The target is dienelactone hydrolase from Sulfolobus islandicus.

Target sequence: MKVNLMHIADEINVPILIAHSKGDEVLDFRFSMEFYNQIKFTDKQILLFDKGGHIFYDYEVRQRLYKEVTEWLIKRLK

Starting minibinder sequence: EKKISKEDVKKLIKLIIDIFSEDDDPPFPPEDEDDSGPLFFSLVDNNLHVAYVSKKKVRPAEISPEYLEEYLEGGDEEKIKEEIKKELKKN

A model of the two together, with the target as the first chain:
Amino acid sequence: MKVNLMHIADEINVPILIAHSKGDEVLDFRFSMEFYNQIKFTDKQILLFDKGGHIFYDYEVRQRLYKEVTEWLIKRLK
Amino acid sequence: EKKISKEDVKKLIKLIIDIFSEDDDPPFPPEDEDDSGPLFFSLVDNNLHVAYVSKKKVRPAEISPEYLEEYLEGGDEEKIKEEIKKELKKN
Repeated sequence: MKVNLMHIADEINVPILIAHSKGDEVLDFRFSMEFYNQIKFTDKQILLFDKGGHIFYDYEVRQRLYKEVTEWLIKRLK
Repeated sequence: EKKISKEDVKKLIKLIIDIFSEDDDPPFPPEDEDDSGPLFFSLVDNNLHVAYVSKKKVRPAEISPEYLEEYLEGGDEEKIKEEIKKELKKN
């Protein structure tokens, strides 16, 4: 089903943030990198974490995720 | 004309992310309990869209400005959390 998401990437015309763990053994993080690269809209961001594969359970990863997503949203709410 | 403070946004984002991180009542069907994958956040007309992607399906949830206002005015965090879980389970 990877092809369906790549089709969606061409249609994205809104700000988007993608967060994925490099340790994900279920869905390879390179999928998210390919999706990110295919997005044509310029306001795109990807966060890749070295720790925590499943459900972002690592404390440091979750703290960074909270901060980065919060800052991303605050910059764009108007 | 309320302005959303940085701290209020942080609390909401923490609530959303914690929903995907909790083991006790996951928003996914039981057969997906070991599922992991990326989180997607997008902003459509001031509405925050959150999606979780797995090999089997995408699990979107929409969080509207009305949810933001209710939460910021001291809304019940558990009630809001349950409403978000309901939206995720519909898909």

All structures and binding effects described here are predicted by computation, and none has been measured in the laboratory.

The first design edits the binder with Ser21Trp and Asn46Ile and is predicted to impair binding. Ser21, in the first helix, hydrogen-bonds to target Arg62. Tryptophan still lies against Arg62 but bonds instead to the backbone of target Phe56. In a binder loop, isoleucine cannot reproduce the hydrogen bond from Asn46 to the backbone of target Lys78. Either lost bond could contribute, and the starting sequence remains the parent sequence.

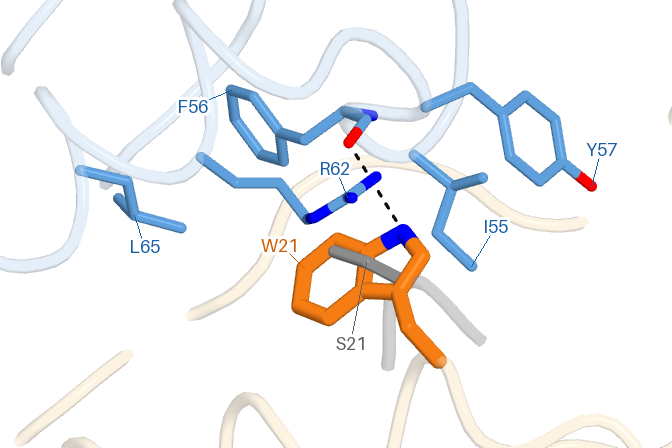
Ser21Trp near target Phe56 and Arg62, with the old side chain in gray, the new one in orange and target residues in blue. Each close-up shows one of several predicted models, with close polar atoms joined by dashes; only those that persist from model to model count as bonds in the text.

Combining Lys6Leu, Lys14Leu and Lys55Arg gives a far poorer predicted binder. In the parent sequence, the first-helix residues Lys6 and Lys14 rest against target Ile74 and Tyr66, while Lys55, in a loop, meets target Val26. Leucine might seem suited to such hydrophobic neighbors, but the model cannot place this design reliably, so the cause is unresolved. The edits are dropped.

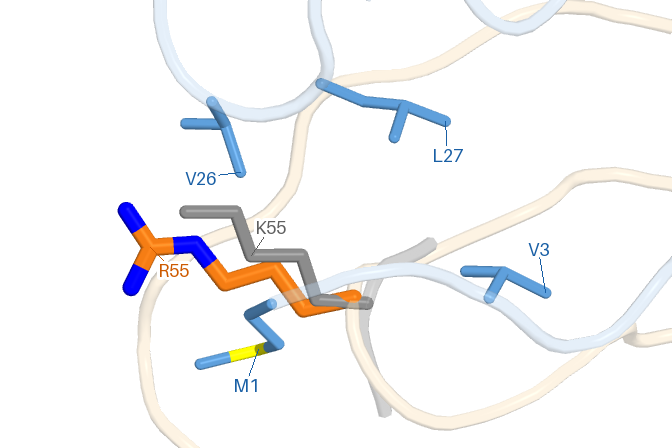
Lys55Arg near target Val26 and Leu27.

With Lys10Asn and Pro38Met, predicted binding is essentially unchanged. Lys10, in the first helix, only grazes target Thr70, whereas asparagine hydrogen-bonds to it. In the first strand, Pro38 contacts target His20 and Leu27; the longer, flexible methionine keeps His20 and exchanges Leu27 for Phe31 and Ser32. Binder Ile13 also loses target Leu73. Gains and losses may cancel, and the parent sequence stays.

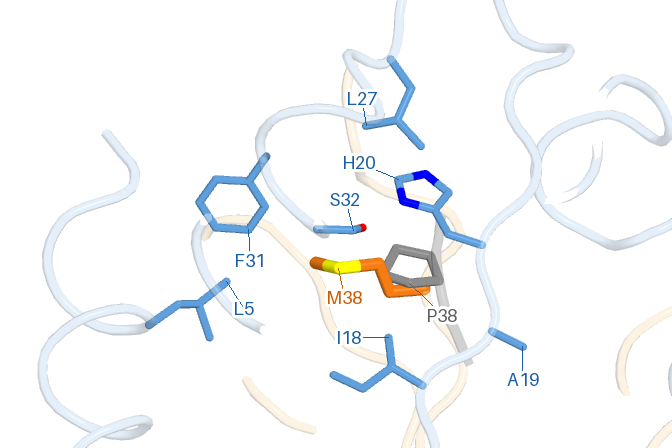
Pro38Met among target His20, Leu27, Phe31 and Ser32.

The design carrying Phe20Met, Asn46Gln and Lys55Arg ranks worse and is set aside. Phe20, in the first helix, makes only marginal contact with target Ile55. Glutamine retains the amide that Asn46 offers to the target Lys78 backbone, but on a longer side chain. With no dependable model of the complex, the effect cannot be traced to any one edit.

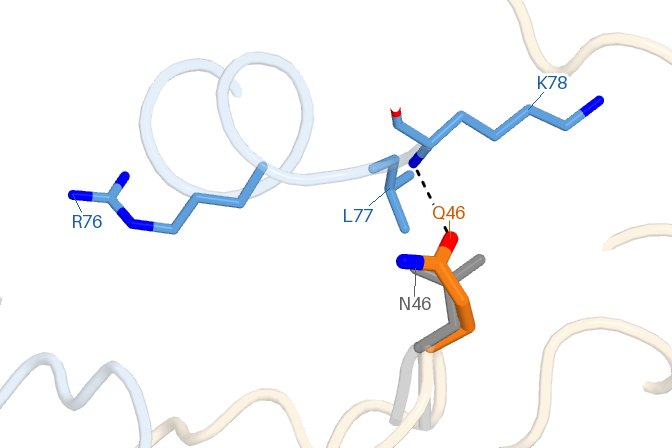
Asn46Gln beside target Arg76, Leu77 and Lys78.

Lys6Leu together with Asp18Ile is strongly disfavored by the calculation. Both lie in the first helix, where Lys6 contacts target Ile74 and Asp18 accepts a hydrogen bond from target Tyr66. Isoleucine has no polar group to supply that bond, a plausible cost, although the binding mode is too uncertain to confirm it. Neither edit is kept.

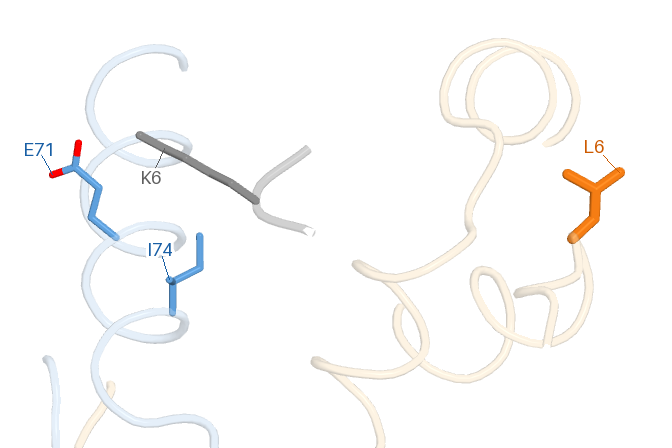
Lys6Leu, laid onto the earlier design's pose, near target Glu71 and Ile74.

Lys10Glu, Lys14Arg and Tyr52Phe together are predicted to improve binding. Arg14 preserves the lysine's contact with target Tyr66, and its guanidinium group adds a hydrogen bond to target Gln63. Glu10 skims target Thr70 much as lysine does, and position 52, in the second strand, has no consistent contact in either form. Binder Leu43 and Asn46 also pick up target Leu77. The new hydrogen bond is the most direct explanation, though it is not tested alone. This design becomes the parent sequence.

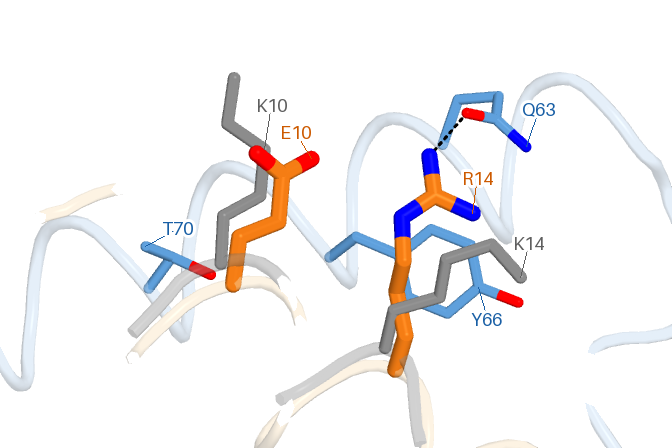
Lys14Arg and Lys10Glu facing target Gln63, Tyr66 and Thr70.

Asp35Glu leaves the design about as likely to bind, by the model. In the parent sequence, this loop aspartate makes no persistent contact with the target. Glutamate carries the same charge slightly farther and brushes target Val26, a nonpolar residue with little to offer a carboxylate, while binder Lys55 loses its contact there. The edit is not adopted.

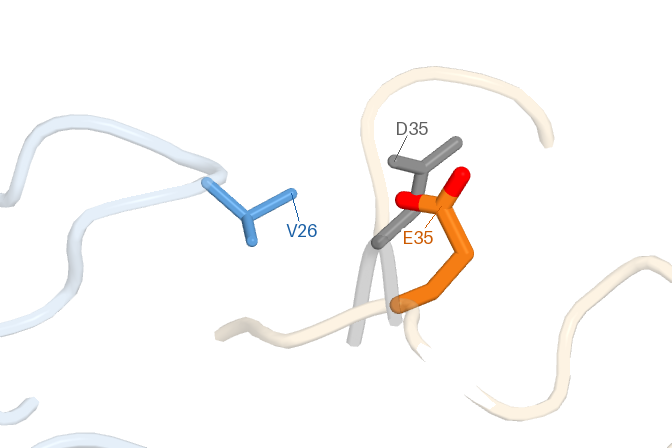
Asp35Glu beside target Val26.

A design with Glu33Ser, Gly37Tyr and Leu39Val is a poorer predicted binder. Ser33, in a loop, gains only a faint contact with target His54. In the first strand, Gly37 sits close to target His20, Asp24, His54 and Phe56, and the tyrosine replacing it lies against Ile55 instead. Val39 keeps both the backbone pairing with target Ala19 and the contact with Phe56. A large ring may fit poorly where glycine sits, but the contacts show no clear cause. The parent sequence is retained.

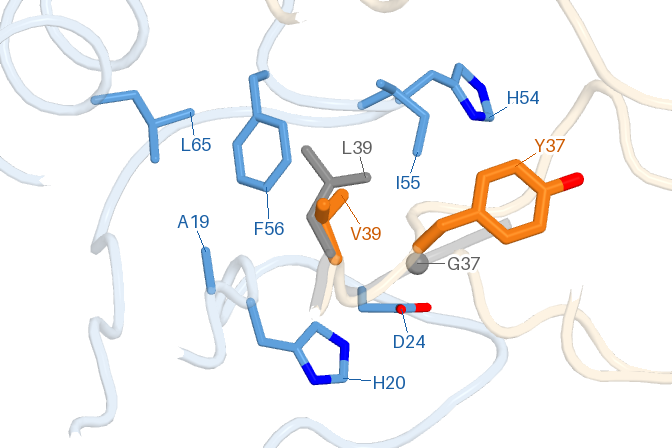
Leu39Val and Gly37Tyr with target Ala19, His20, Ile55 and Phe56.

Ser21Asp, Asn46Ser and Lys55Arg are predicted to impair binding severely. They replace residues that hydrogen-bond to target Arg62, touch Leu77 and touch Val26, respectively. Aspartate could in principle pair with the arginine, but no reliable complex emerges to show this. Every design with Lys55Arg so far ranks worse, always alongside other edits, so its own effect is unknown. All three edits are discarded.

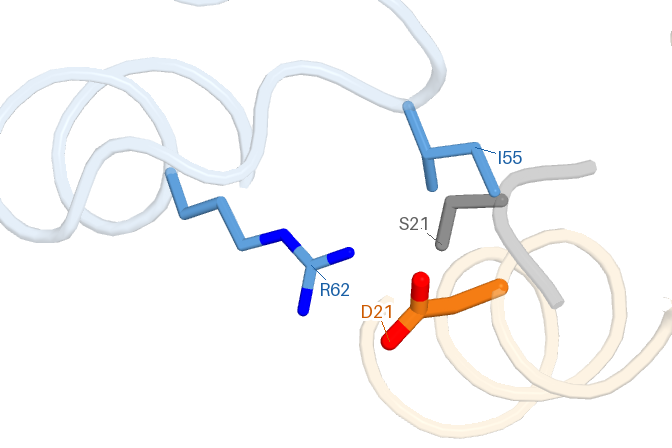
Ser21Asp near target Ile55 and Arg62.

On its own, Ile17Pro ranks far worse and is rejected. Ile17 projects from the first helix onto target Leu65 and Tyr66. Proline offers less hydrophobic surface and lacks the backbone NH needed for helical hydrogen bonding. The model finds no convincing placement, consistent with damage to both the contact and the helix that presents it.

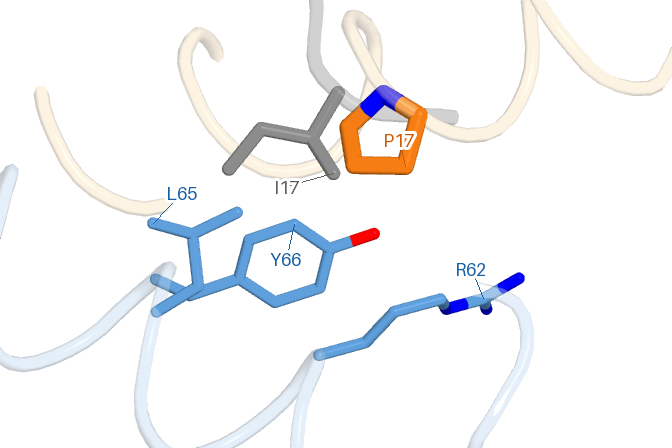
Ile17Pro facing target Arg62, Leu65 and Tyr66.

The combination of Glu10Arg, Leu39Glu and Leu43Phe is much less likely to bind, by the model. Glu10 is peripheral, but both leucines belong to the strand that pairs with the target. Leu39 contacts target Phe56, and Leu43 sits among target Leu73, Arg76 and Leu77. Burying a charge at 39 or fitting a rigid ring at 43 could each be costly, though the complex is too uncertain to distinguish them. The parent sequence stands.

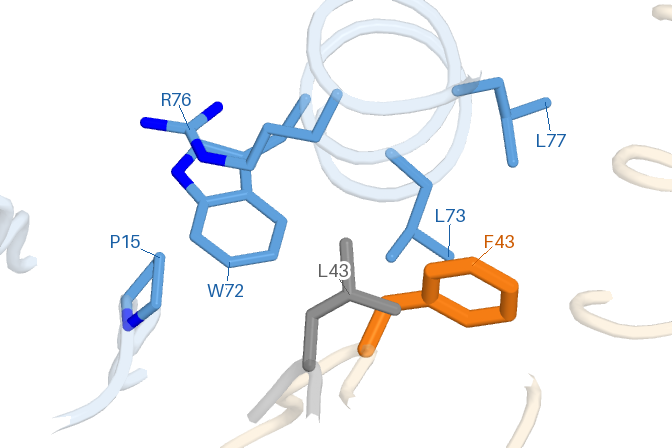
Leu43Phe among target Pro15, Trp72, Leu73, Arg76 and Leu77.

The pair Asp35Pro and Pro60Ile is favored by the calculation. Neither position, one in a loop and the other in the third strand, holds a stable target contact before or after. Elsewhere, binder Glu10 settles against target Thr70 and Asn46 loses target Leu77, which does little to explain the result. Proline may stiffen the loop while isoleucine better suits a strand, so the benefit could arise within the binder's own fold. Both edits enter the parent sequence.

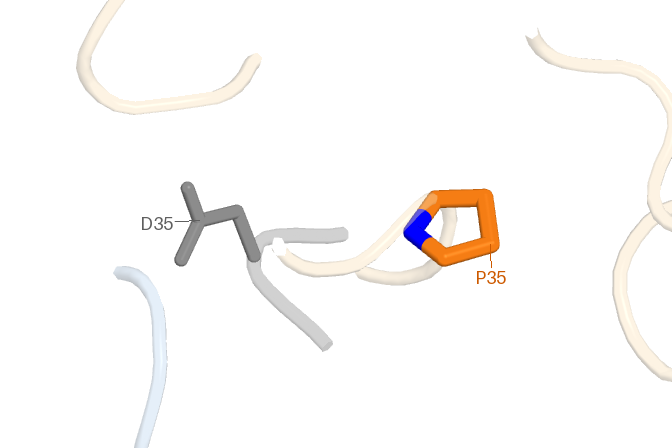
Asp35Pro, with the old binder laid onto the new pose and no target residue close enough to be drawn.

Lys6Leu with Ser36Gly ranks about level with the parent sequence and is not carried forward. Leu6 keeps target Ile74 and adds Thr70. In the loop, glycine gives up the contact between Ser36 and target His54 for glancing approaches to Asp24, Gly53, His54 and Ile55. Leucine at 6 can evidently be accommodated, which suggests that its partner edits matter in the earlier designs containing it.

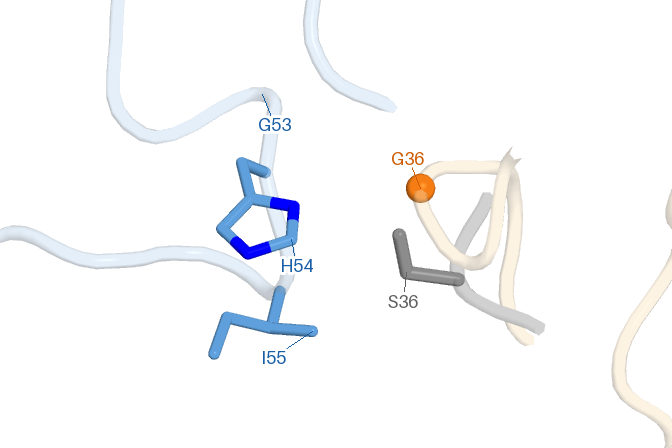
Ser36Gly beside target Gly53, His54 and Ile55.

The single edit Ile13Val yields a better predicted binder. In the first helix, Ile13 contacts target Val69 and Leu73, whereas valine, one carbon smaller, contacts Tyr66, Val69 and Thr70. Binder Val9 also gains target Leu77, and Leu43 gains target Trp72, although Phe41 loses it. The smaller hydrophobic side chain may let the helix seat more comfortably against the target. Val13 joins the parent sequence.

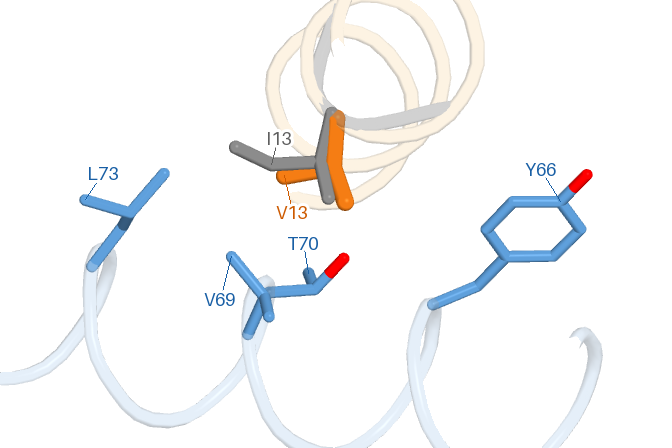
Ile13Val against target Tyr66, Val69, Thr70 and Leu73.

Ser36Met and Leu68Ile are jointly disfavored by the calculation. Methionine extends from the loop to target Ile55, where serine only skirts Asp24 and His54. In the second helix, Leu68 contacts target Leu77, but the differently branched isoleucine does not, and binder Val9 and Leu72 lose Leu77 as well. Loosening this hydrophobic cluster may outweigh the added contact. The parent sequence is unchanged.

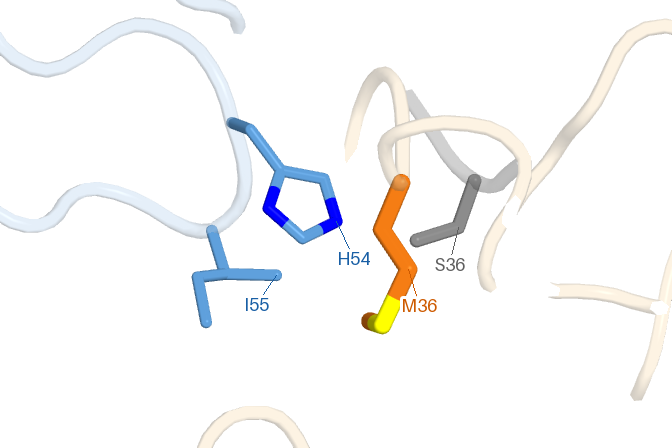
Ser36Met near target His54 and Ile55.

Introducing Ile4Leu and Leu43Trp makes the design rank far worse. Ile4, in the N-terminal loop, rests on target Leu77, which leucine scarcely reaches. Trp43 keeps target Leu73, Arg76 and Leu77 and hydrogen-bonds to the backbones of Pro15 and Arg76, but loses Trp72. Binder Leu68 and Leu72 part from Leu77, and Asn46 loses its bond to the target Lys78 backbone. The bulky indole may displace these neighbors despite its own new bonds. Neither edit is retained.

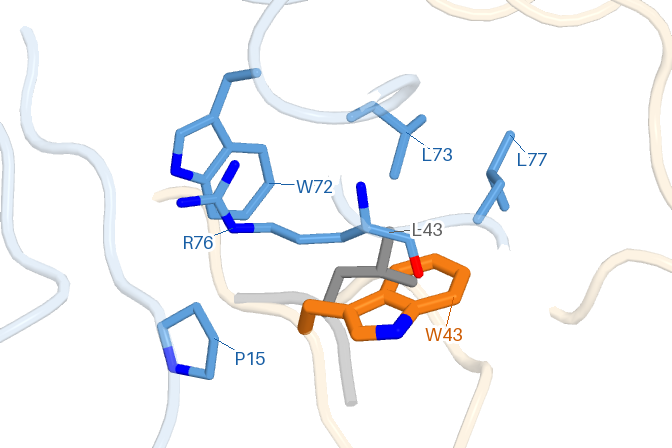
Leu43Trp among target Pro15, Trp72, Leu73, Arg76 and Leu77.

Pro38Val alone is predicted to impair binding. Valine keeps target His20 but loses Leu27 and, unlike the earlier methionine, gains no replacement. Binder Gly37 forms new backbone hydrogen bonds with target Ser21 and His54, yet binder Val9, Leu68 and Leu72 all lose target Leu77. A small change in this strand appears to shift distant packing, and Pro38 stays.

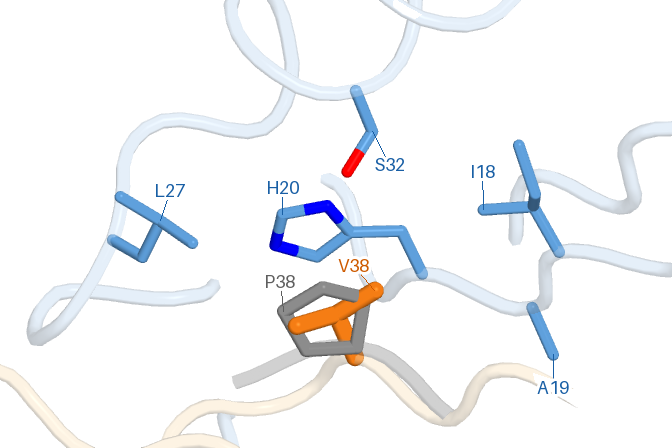
Pro38Val near target Ile18, His20 and Leu27.

With Ser21Ile and Val44Pro, the design is a much poorer predicted binder. Ile21 touches target Arg62 but cannot hydrogen-bond to it, and binder Asp18 loses its salt bridge to the same arginine. In the first strand, Pro44 retains little of the valine's contact with target Val14 and may distort the backbone. Either change could be responsible, and both are abandoned.

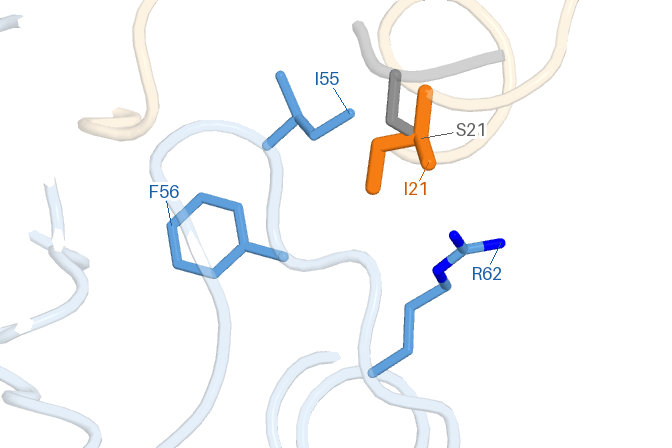
Ser21Ile near target Ile55, Phe56 and Arg62.

The design with Ile4Leu, Glu10Asp and Pro26Glu is less likely to bind, by the model. Leu4 again makes only slight contact with target Leu77, which binder Val9 and Leu68 also lose. Asp10, like glutamate, merely grazes target Thr70, and loop position 26 stays off the interface. Weaker packing around Leu77 is a plausible cause, but the edits are not separated, and none is kept.

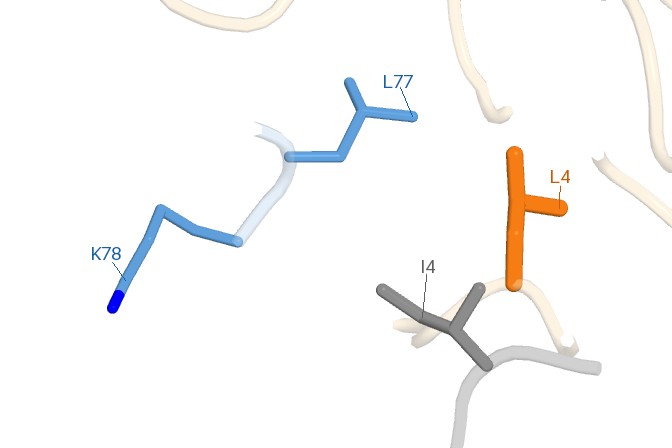
Ile4Leu beside target Leu77 and Lys78.

The best design overall carries Lys10Glu, Ile13Val, Lys14Arg, Asp35Pro, Tyr52Phe and Pro60Ile. It is a far better predicted binder than the starting sequence, and its interface is modelled with confidence.

Final sequence: EKKISKEDVEKLVRLIIDIFSEDDDPPFPPEDEDPSGPLFFSLVDNNLHVAFVSKKKVRIAEISPEYLEEYLEGGDEEKIKEEIKKELKKN

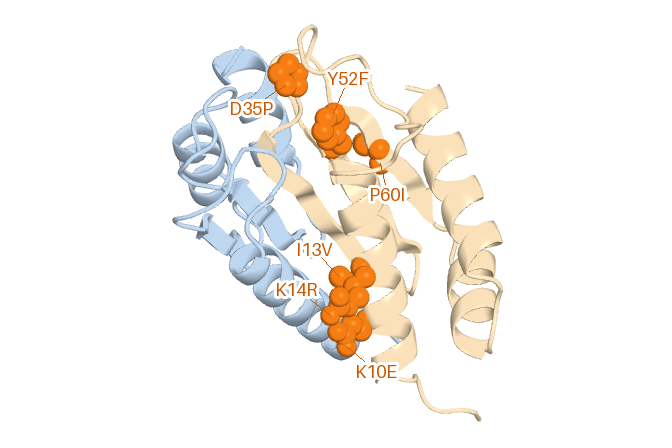
The whole final complex, with the target in pale blue, the binder in pale orange and side chains that differ from the start as orange spheres.

The predictions favor a binder that pairs a strand with the target and lays a helix alongside it. In the strand, binder Leu39 and Phe41 make backbone hydrogen bonds to target Ala19 and Leu17. Hydrophobic side chains suit positions 38 to 41, 43 and 44, with Pro38 reaching target Leu27, Leu39 on Phe56, Phe40 on Ile16, Ile18 and Phe35, and Val44 on Val14.

In the helix, the model favors compact hydrophobic residues at 9, 13 and 17, with valine preferred to isoleucine at 13. Polar residues complete this face: binder Arg14 bonds to target Gln63, Asp18 to Arg62 and Tyr66, and the small, neutral Ser21 to Arg62. At the target's C-terminus, binder Ile4, Val9, Leu43, Leu68 and Leu72 gather around Leu77, while Asp45 and Asn46 engage Lys78.

The calculation argues against proline at 17 and valine at 38. Less certainly, because these edits come in combinations, it disfavors aromatic bulk at 37 or 43, charge at 39, proline at 44, and replacing Asp18, Ser21, Asn46 or Lys55. Added contacts do not assure better predicted binding, especially when they come at the expense of the packing around target Leu77.